The starting design was a nanobody against dihydrolipoamide acyltransferase from Betaproteobacteria, possibly a single domain of that protein. It sat along a strand near the target's N-terminus, held by CDR2, CDR3 and part of the framework. All structures and outcomes here come from computational prediction, not from an assay.

Target: MSRIVEVRIPKFPECWDSCGNCANGEVVVDDVLVLPGDRVEREDNLIVLETGKVALDIPTPSDGRVVELHVAAGDAVNEGQLILTLEIA

Starting nanobody: QVQLVESGGGLVQSGDSLRLSCTASGRTSSIDAYGWYRQAPGKRRELVADILSSGRTIYADSVKGRFTISRDNTKDTVYLQMNSLKPEDTAVYYCNALVFPDLDDYWGKGTQVTVSS

A model of the two together, with the target as the first chain:
């Protein structure tokens, strides 16, 4: 049996200051590593974000097949924003 | 961490309506999405309806136009409104919740729906 799930931008890692925000300024999609129809396994990277300090690889939370992309390289993004939909078994 | 309790099942006649409820408890702020599944005797469990974190809904073809999934986040409850019930809808109906961040799922114990002709 299969279902569609929505994969979202996770909370960014804690930084050294106490605010819990490591991103400086706008967070931008640097690269999209998958296409609709691609099969992915848990922990495979889906996109790369540029935070102004580091590049962050964003992994899939589950095995599945990519259905729809909702971001593209160059897009500004926020925590919780939809990245893509995944069909999981 | 998350417990799901279904209610609203029962015995009805063909053409009747039922509304199923599923109330979540525990770490409900972690719930990303809900679904309703059903399993008839001798058959595999099948998707009936999903409601995604965005509010987008997905229905099995066999129930489109007759069933409606909805959620009330203030009550941590998901509903399945089942109209124009048919004997083929007879099954145990299970609530499912997907939990952020791992998208692990949790299941209720199910509620029986029986539709007589």
């Amino acid at each position: 049996m299969s279902r569609i799930v929505e994969v979202r931008i996770p909370k960014f890692p804690e930084c050294w200051d106490s605010c819990g925000n490591c991103a400086n300024g706008e967070v931008v999609v640097d690269d999209v590593l998958v296409l609709p129809g691609d099969r992915v396994e848990r922990e495979d990277n889906l996109i790369v974000l540029e935070t102004g300090k580091v590049a962050l690889d964003i992994p899939t939370p589950s095995d599945g097949r990519v259905v729809e992309l909702h971001v593209a390289a160059g897009d500004a993004v926020n925590e919780g924003q939809l990245i893509l939909t995944l069909e999981i078994a | 961490q998350v417990q799901l309790v279904e209610s609203g099942g029962g015995l009805v006649q063909s053409g009747d309506s039922l509304r199923l409820s599923c109330t979540a408890s525990g770490r409900t702020s972690s719930i990303d999405a809900y679904g309703w599944y059903r399993q008839a005797p001798g058959k595999r469990r099948e998707l009936v309806a999903d409601i995604l974190s965005s509010g987008r809904t997905i229905y099995a073809d066999s129930v489109k136009g007759r069933f409606t999934i909805s959620r009330d986040n203030t009550k941590d409850t998901v509903y399945l409104q089942m109209n124009s019930l048919k004997p083929e809808d007879t099954a145990v109906y299970y609530c499912n919740a997907l939990v952020f961040p791992d998208l692990d799922d949790y299941w209720g114990k199910g509620t029986q729906v029986t539709v007589s002709s």

Numbering is sequential along each chain, and all edits were to the binder. Binder Y37 and N96 hydrogen-bonded to target R3, with which D50 formed a salt bridge. In CDR2, L52 and I58 rested on target I4, S53 and S54 hydrogen-bonded to target E6, and R56 paired with target E68. In CDR3, L98 and L103 covered target V5, and D102 paired with target R42.

Trial 1 made Y59->E, at a CDR2 tyrosine with no steady target contact. The variant was predicted to bind far better and became the best design so far. E59 only grazed target M1, but binder L47 and D50 gained contact with target R3, and I58 with M1. The gain may have come from a reseating of these neighbours.

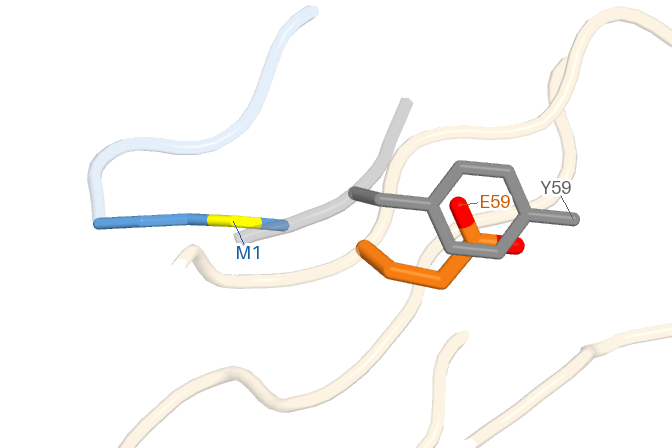
Y59->E near target M1, with the old side chain gray, the new one orange and target residues blue. Dashes in these pictures mark polar contacts in a single prediction; some don't hold up in repeat predictions, and the text doesn't count them.

Trial 2 made Y34->N in CDR1, where the tyrosine brushed target R3. The modelled interface deteriorated, and the edit was dropped. N34 touched R3 just as lightly. Binder L52 regained target I4 and D105 formed a salt bridge with R3, while F100 lost target P10. These mixed changes did not clearly explain the decline.

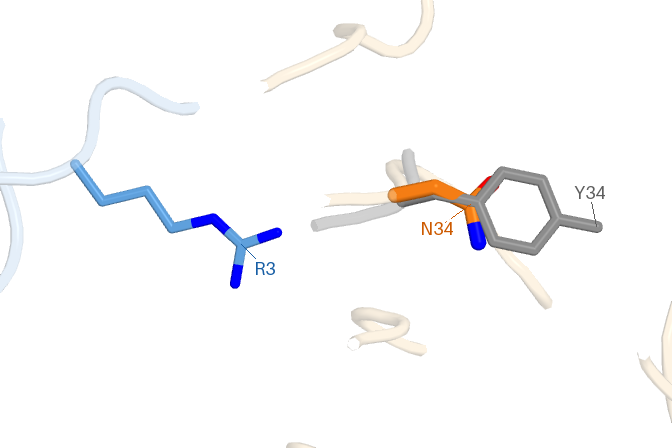
Y34->N beside target R3.

In trial 3, N96->D replaced the CDR3 asparagine that hydrogen-bonded to target R3. The calculation disfavored it, and it was not kept. D96 formed a salt bridge with R3, and the other contacts shifted as in trial 2. With binder D50 and D105 also engaging that arginine, the site may have held too much negative charge.

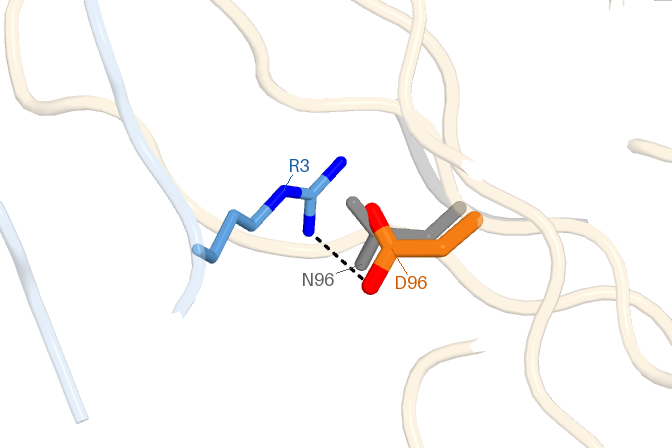
N96->D beside target R3.

Trial 4 combined L52->N+F100->W+D102->W. L52 had lain against target E6 and F100 against target P10, while D102 by then only skimmed target R42 and P61. The variant scored far below the best design so far and was discarded. It had no reliable pose, and the loss could not be assigned to any one edit.

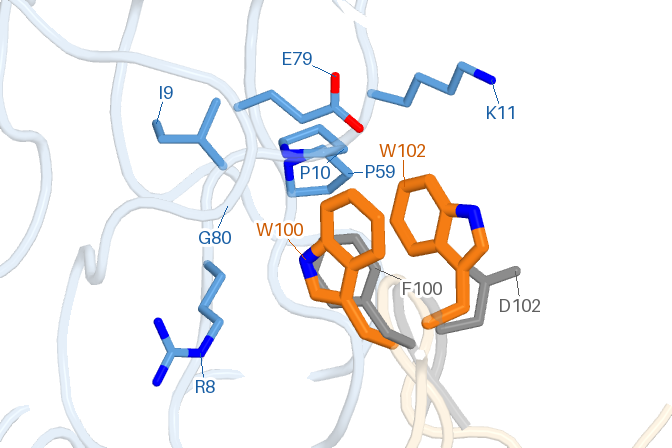
F100->W+D102->W, with target residues including R8, P10, K11 and P59.

Trial 5 combined E59->W+N96->Y+D102->I. E59 had grazed target M1, N96 had hydrogen-bonded to target R3, and D102 had lightly touched target R42 and P61. Predicted binding was far worse, and none of the edits was kept. The model could not place this binder with confidence. Exchanging three polar residues for more hydrophobic ones probably suited the charged surface poorly.

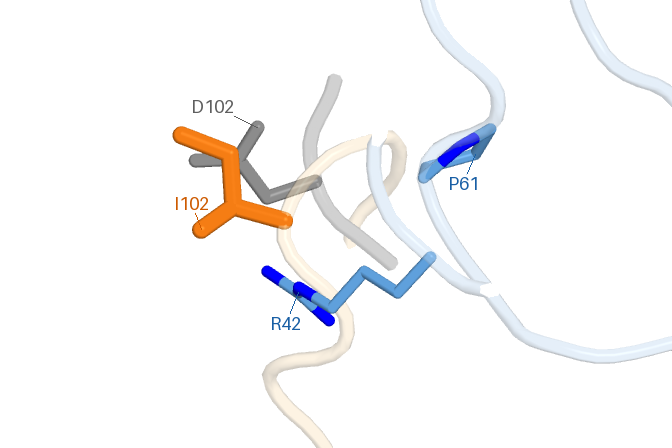
D102->I near target R42 and P61, with the variant laid onto the earlier design's pose.

Trial 6 made Y34->N+D50->N+N96->D, all around target R3. Y34 had brushed the arginine, D50 had lain against it in a salt bridge, and N96 had hydrogen-bonded to it. The modelled interface improved, making this the best design so far. D96 took over the salt bridge, N34 and N50 made only light contacts, and binder S53 came against target R8. Since the other two edits had each been disfavored alone, D50->N plausibly made the difference by moving a negative charge instead of adding one, although it was not tried alone.

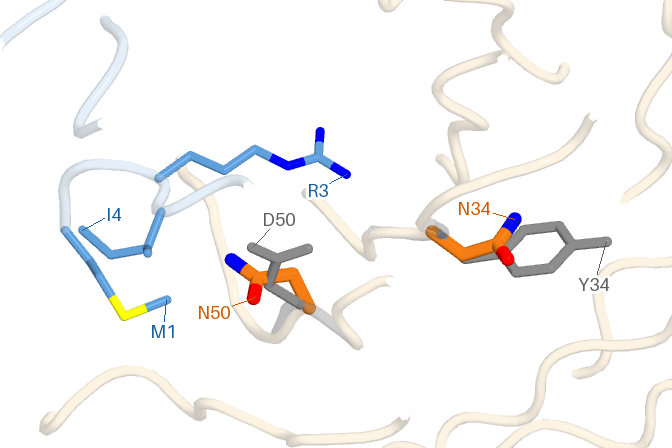
D50->N and Y34->N near target M1, R3 and I4.

Trial 7 made S54->Y at a CDR2 serine with two hydrogen bonds to target E6, one involving the backbone. The edit was predicted to be very harmful and was dropped. No dependable pose emerged. An aromatic ring probably could not fit where the small serine approached the glutamate.

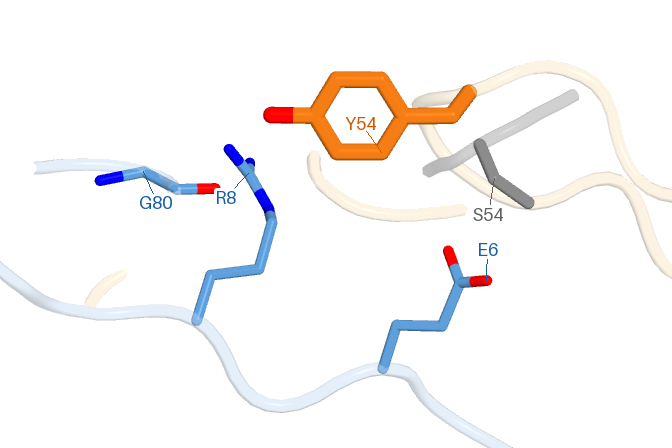
S54->Y near target E6, R8 and G80, with the variant laid onto the earlier design's pose.

In trial 8, S53->P replaced the adjacent serine, which also hydrogen-bonded twice to target E6 and leaned on target R8. The variant was predicted to bind worse and was set aside. P53 still touched E6, but both hydrogen bonds were gone. Proline has neither a hydroxyl nor a backbone NH to donate, which likely explains the loss.

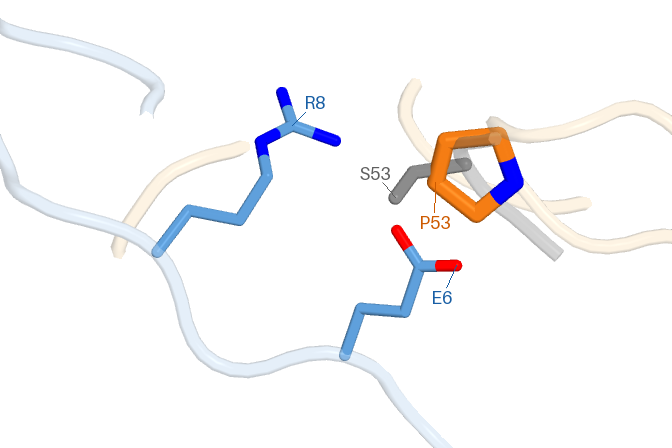
S53->P beside target E6 and R8.

Trial 9 made G35->Y in CDR1, where the glycine scarcely reached target R3. The calculation favored the edit, and it joined the best design so far. Y35 lay against R3, and both it and binder N50 hydrogen-bonded to the backbone of target I4. Binder Y37 settled against R3 and L47 against target S2. The tyrosine apparently filled an empty space, outweighing the loss of binder D32 and S53 contacts with target R8 and of L98 with R3.

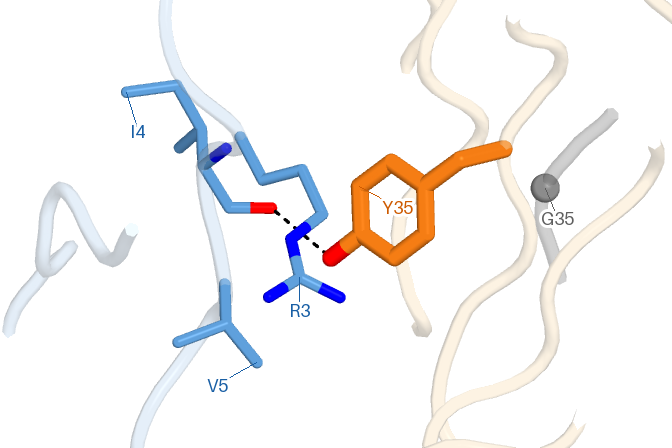
G35->Y beside target R3, I4 and V5.

Trial 10 made N50->D, restoring the original residue where asparagine now hydrogen-bonded to the target I4 backbone. The modelled interface deteriorated sharply, so N50 stayed. D50 kept a bond to that backbone and touched target R3 without a salt bridge. Binder L98 regained R3, but Y37 no longer rested on it and L47 lost target S2. As in trial 3, aspartates at both 50 and 96 seemed to overload the site with charge.

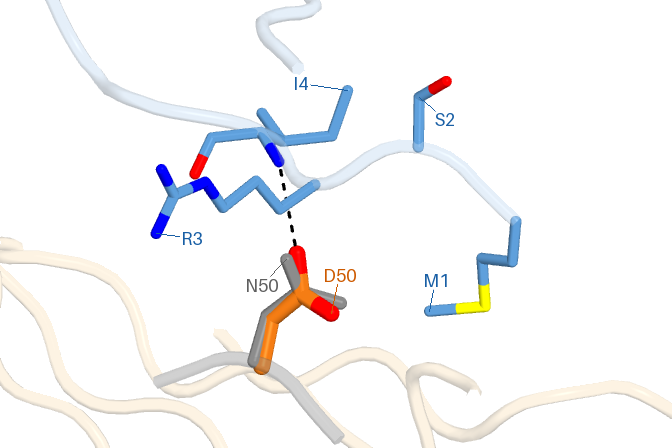
N50->D beside target M1, S2, R3 and I4.

In trial 11, D105->L replaced a CDR3 aspartate that formed a salt bridge with target R3. The variant was predicted to bind far worse and was rejected. Leucine still lay against R3, suggesting that this position needed the charge pairing and that contact alone was not enough.

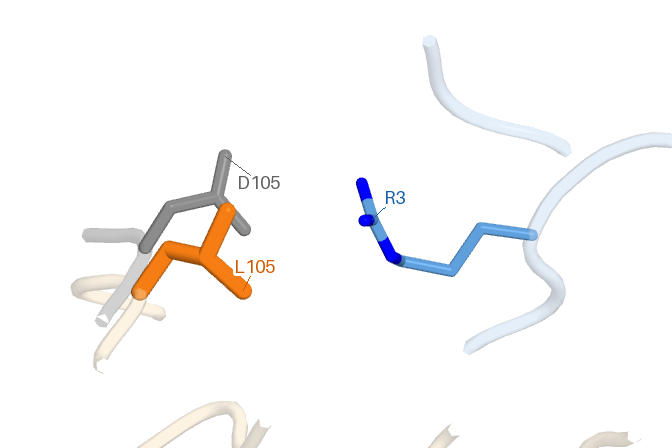
D105->L beside target R3.

Trial 12 made D96->N at the other aspartate paired with target R3. The edit was predicted to be harmless but no real gain, and D96 was retained. A hydrogen bond replaced the salt bridge, and binder L98 reached target I88. With position 50 neutral, either polar group appeared adequate at 96.

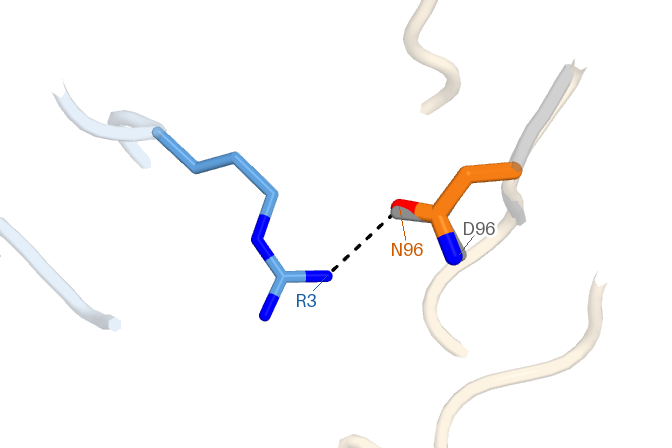
D96->N beside target R3.

Trial 13 combined I31->V+E59->Y+L103->G. I31 had no steady target contact, E59 grazed target M1, and L103 covered target V5 and P61. The variant scored below the best design so far and was not carried forward. V31 and Y59 behaved much like the residues they replaced, whereas G103 lost the target and binder F100 moved onto target V5, P61 and S62. Either losing the leucine or reversing trial 1 could have been responsible.

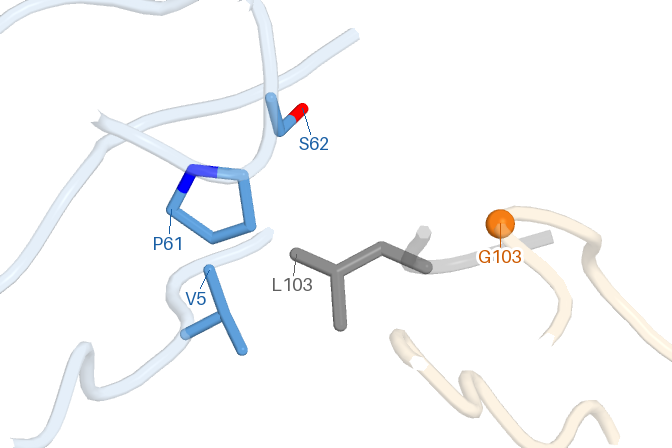
L103->G near target V5, P61 and S62.

Trial 14 made L52->Y, at the CDR2 leucine nestled against target I4 and E6. The calculation strongly disfavored it, and it was dropped. The predicted pose was uncertain, perhaps because the ring was too large for the space.

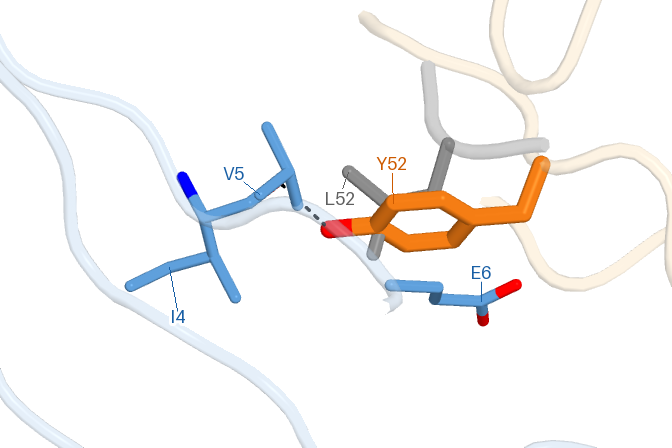
L52->Y near target I4, V5 and E6.

In trial 15, L52->V put a smaller residue in place of the same leucine on target I4 and E6. Predicted binding was far worse, and leucine stayed. V52 touched target I4, V5 and E6, while binder D32 paired with target R8, A33 met V5 and N50 met target R3. However, binder Y37 ceased to rest on R3, and L47 on target S2. The shorter side chain may have tilted the binder. Together with trial 14, this suggested that the site fitted leucine's shape closely.

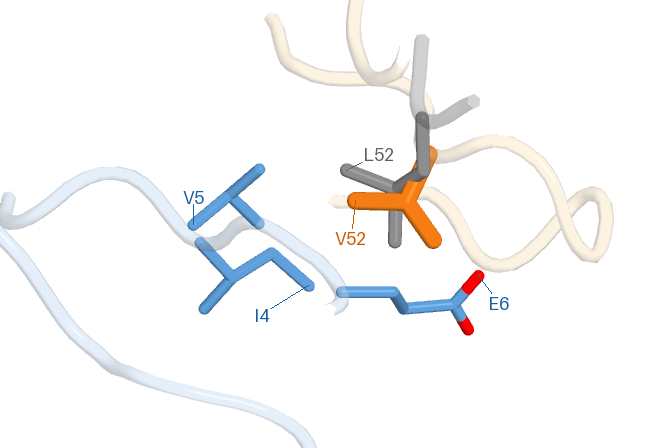
L52->V beside target I4, V5 and E6.

Trial 16 made S54->W, returning to the serine doubly hydrogen-bonded to target E6. The variant scored far below the best design so far and was discarded. As with tyrosine here, no trustworthy pose was found, consistent with there being little room for a ring.

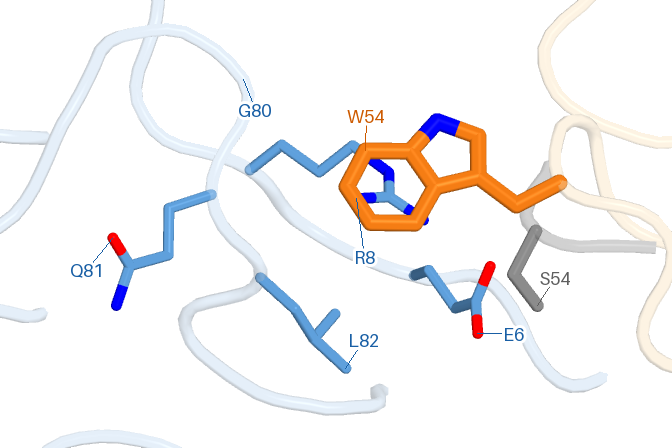
S54->W near target E6, R8, G80, Q81 and L82, with the variant laid onto the earlier design's pose.

Trial 17 made Y35->W, where tyrosine lay against target R3 and hydrogen-bonded to the target I4 backbone. The edit was predicted to be severely harmful and was not kept. The binder could not be placed reliably. Tryptophan is wider and lacks the hydroxyl, so it probably could not use the space that tyrosine had filled.

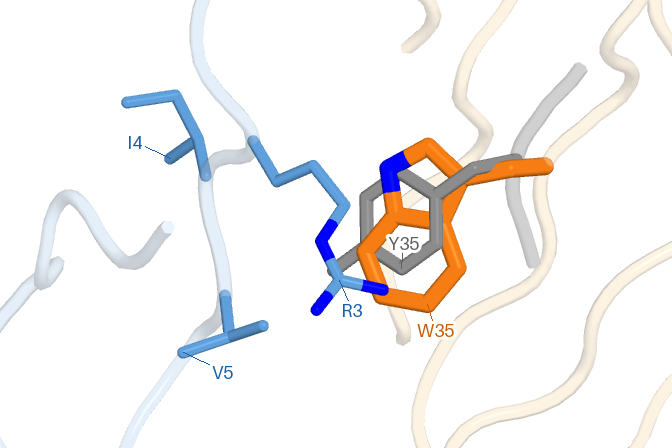
Y35->W near target R3, I4 and V5.

The best design overall was that of trial 9, carrying Y34->N+G35->Y+D50->N+Y59->E+N96->D. It was predicted to bind far better than the start, with a confidently modelled interface.

Final nanobody: QVQLVESGGGLVQSGDSLRLSCTASGRTSSIDANYWYRQAPGKRRELVANILSSGRTIEADSVKGRFTISRDNTKDTVYLQMNSLKPEDTAVYYCDALVFPDLDDYWGKGTQVTVSS

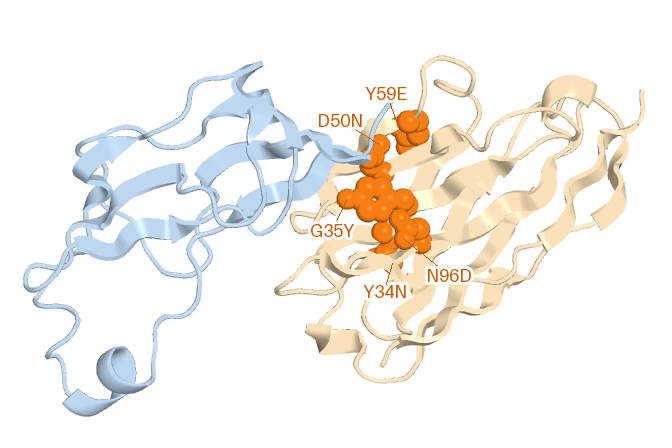
The final complex, with the target pale blue, the binder pale orange and side chains that differ from the start as orange spheres.

The predictions favored a binder that fitted closely along the target strand from R3 to E6. Around target R3, they favored tyrosine at binder position 35, aspartate at 105, either aspartate or asparagine at 96, and a neutral asparagine at 50, with Y35 and N50 bonding to the target I4 backbone. Around target I4 and E6, they favored leucine at 52 and small hydrogen-bonding serines at 53 and 54. At the edge, glutamate was preferred to tyrosine at 59, despite little direct contact.

Other supporting contacts were never tested singly: binder Y37 and L47 on target R3, I58 on I4, L98 and L103 on V5, and the salt bridges of binder R56 and D102 with target E68 and R42. The predictions argued against aspartates at both 50 and 96, a hydrophobic residue in place of D105, tryptophan at 35, tyrosine or valine at 52, proline at 53, and aromatic rings at 54.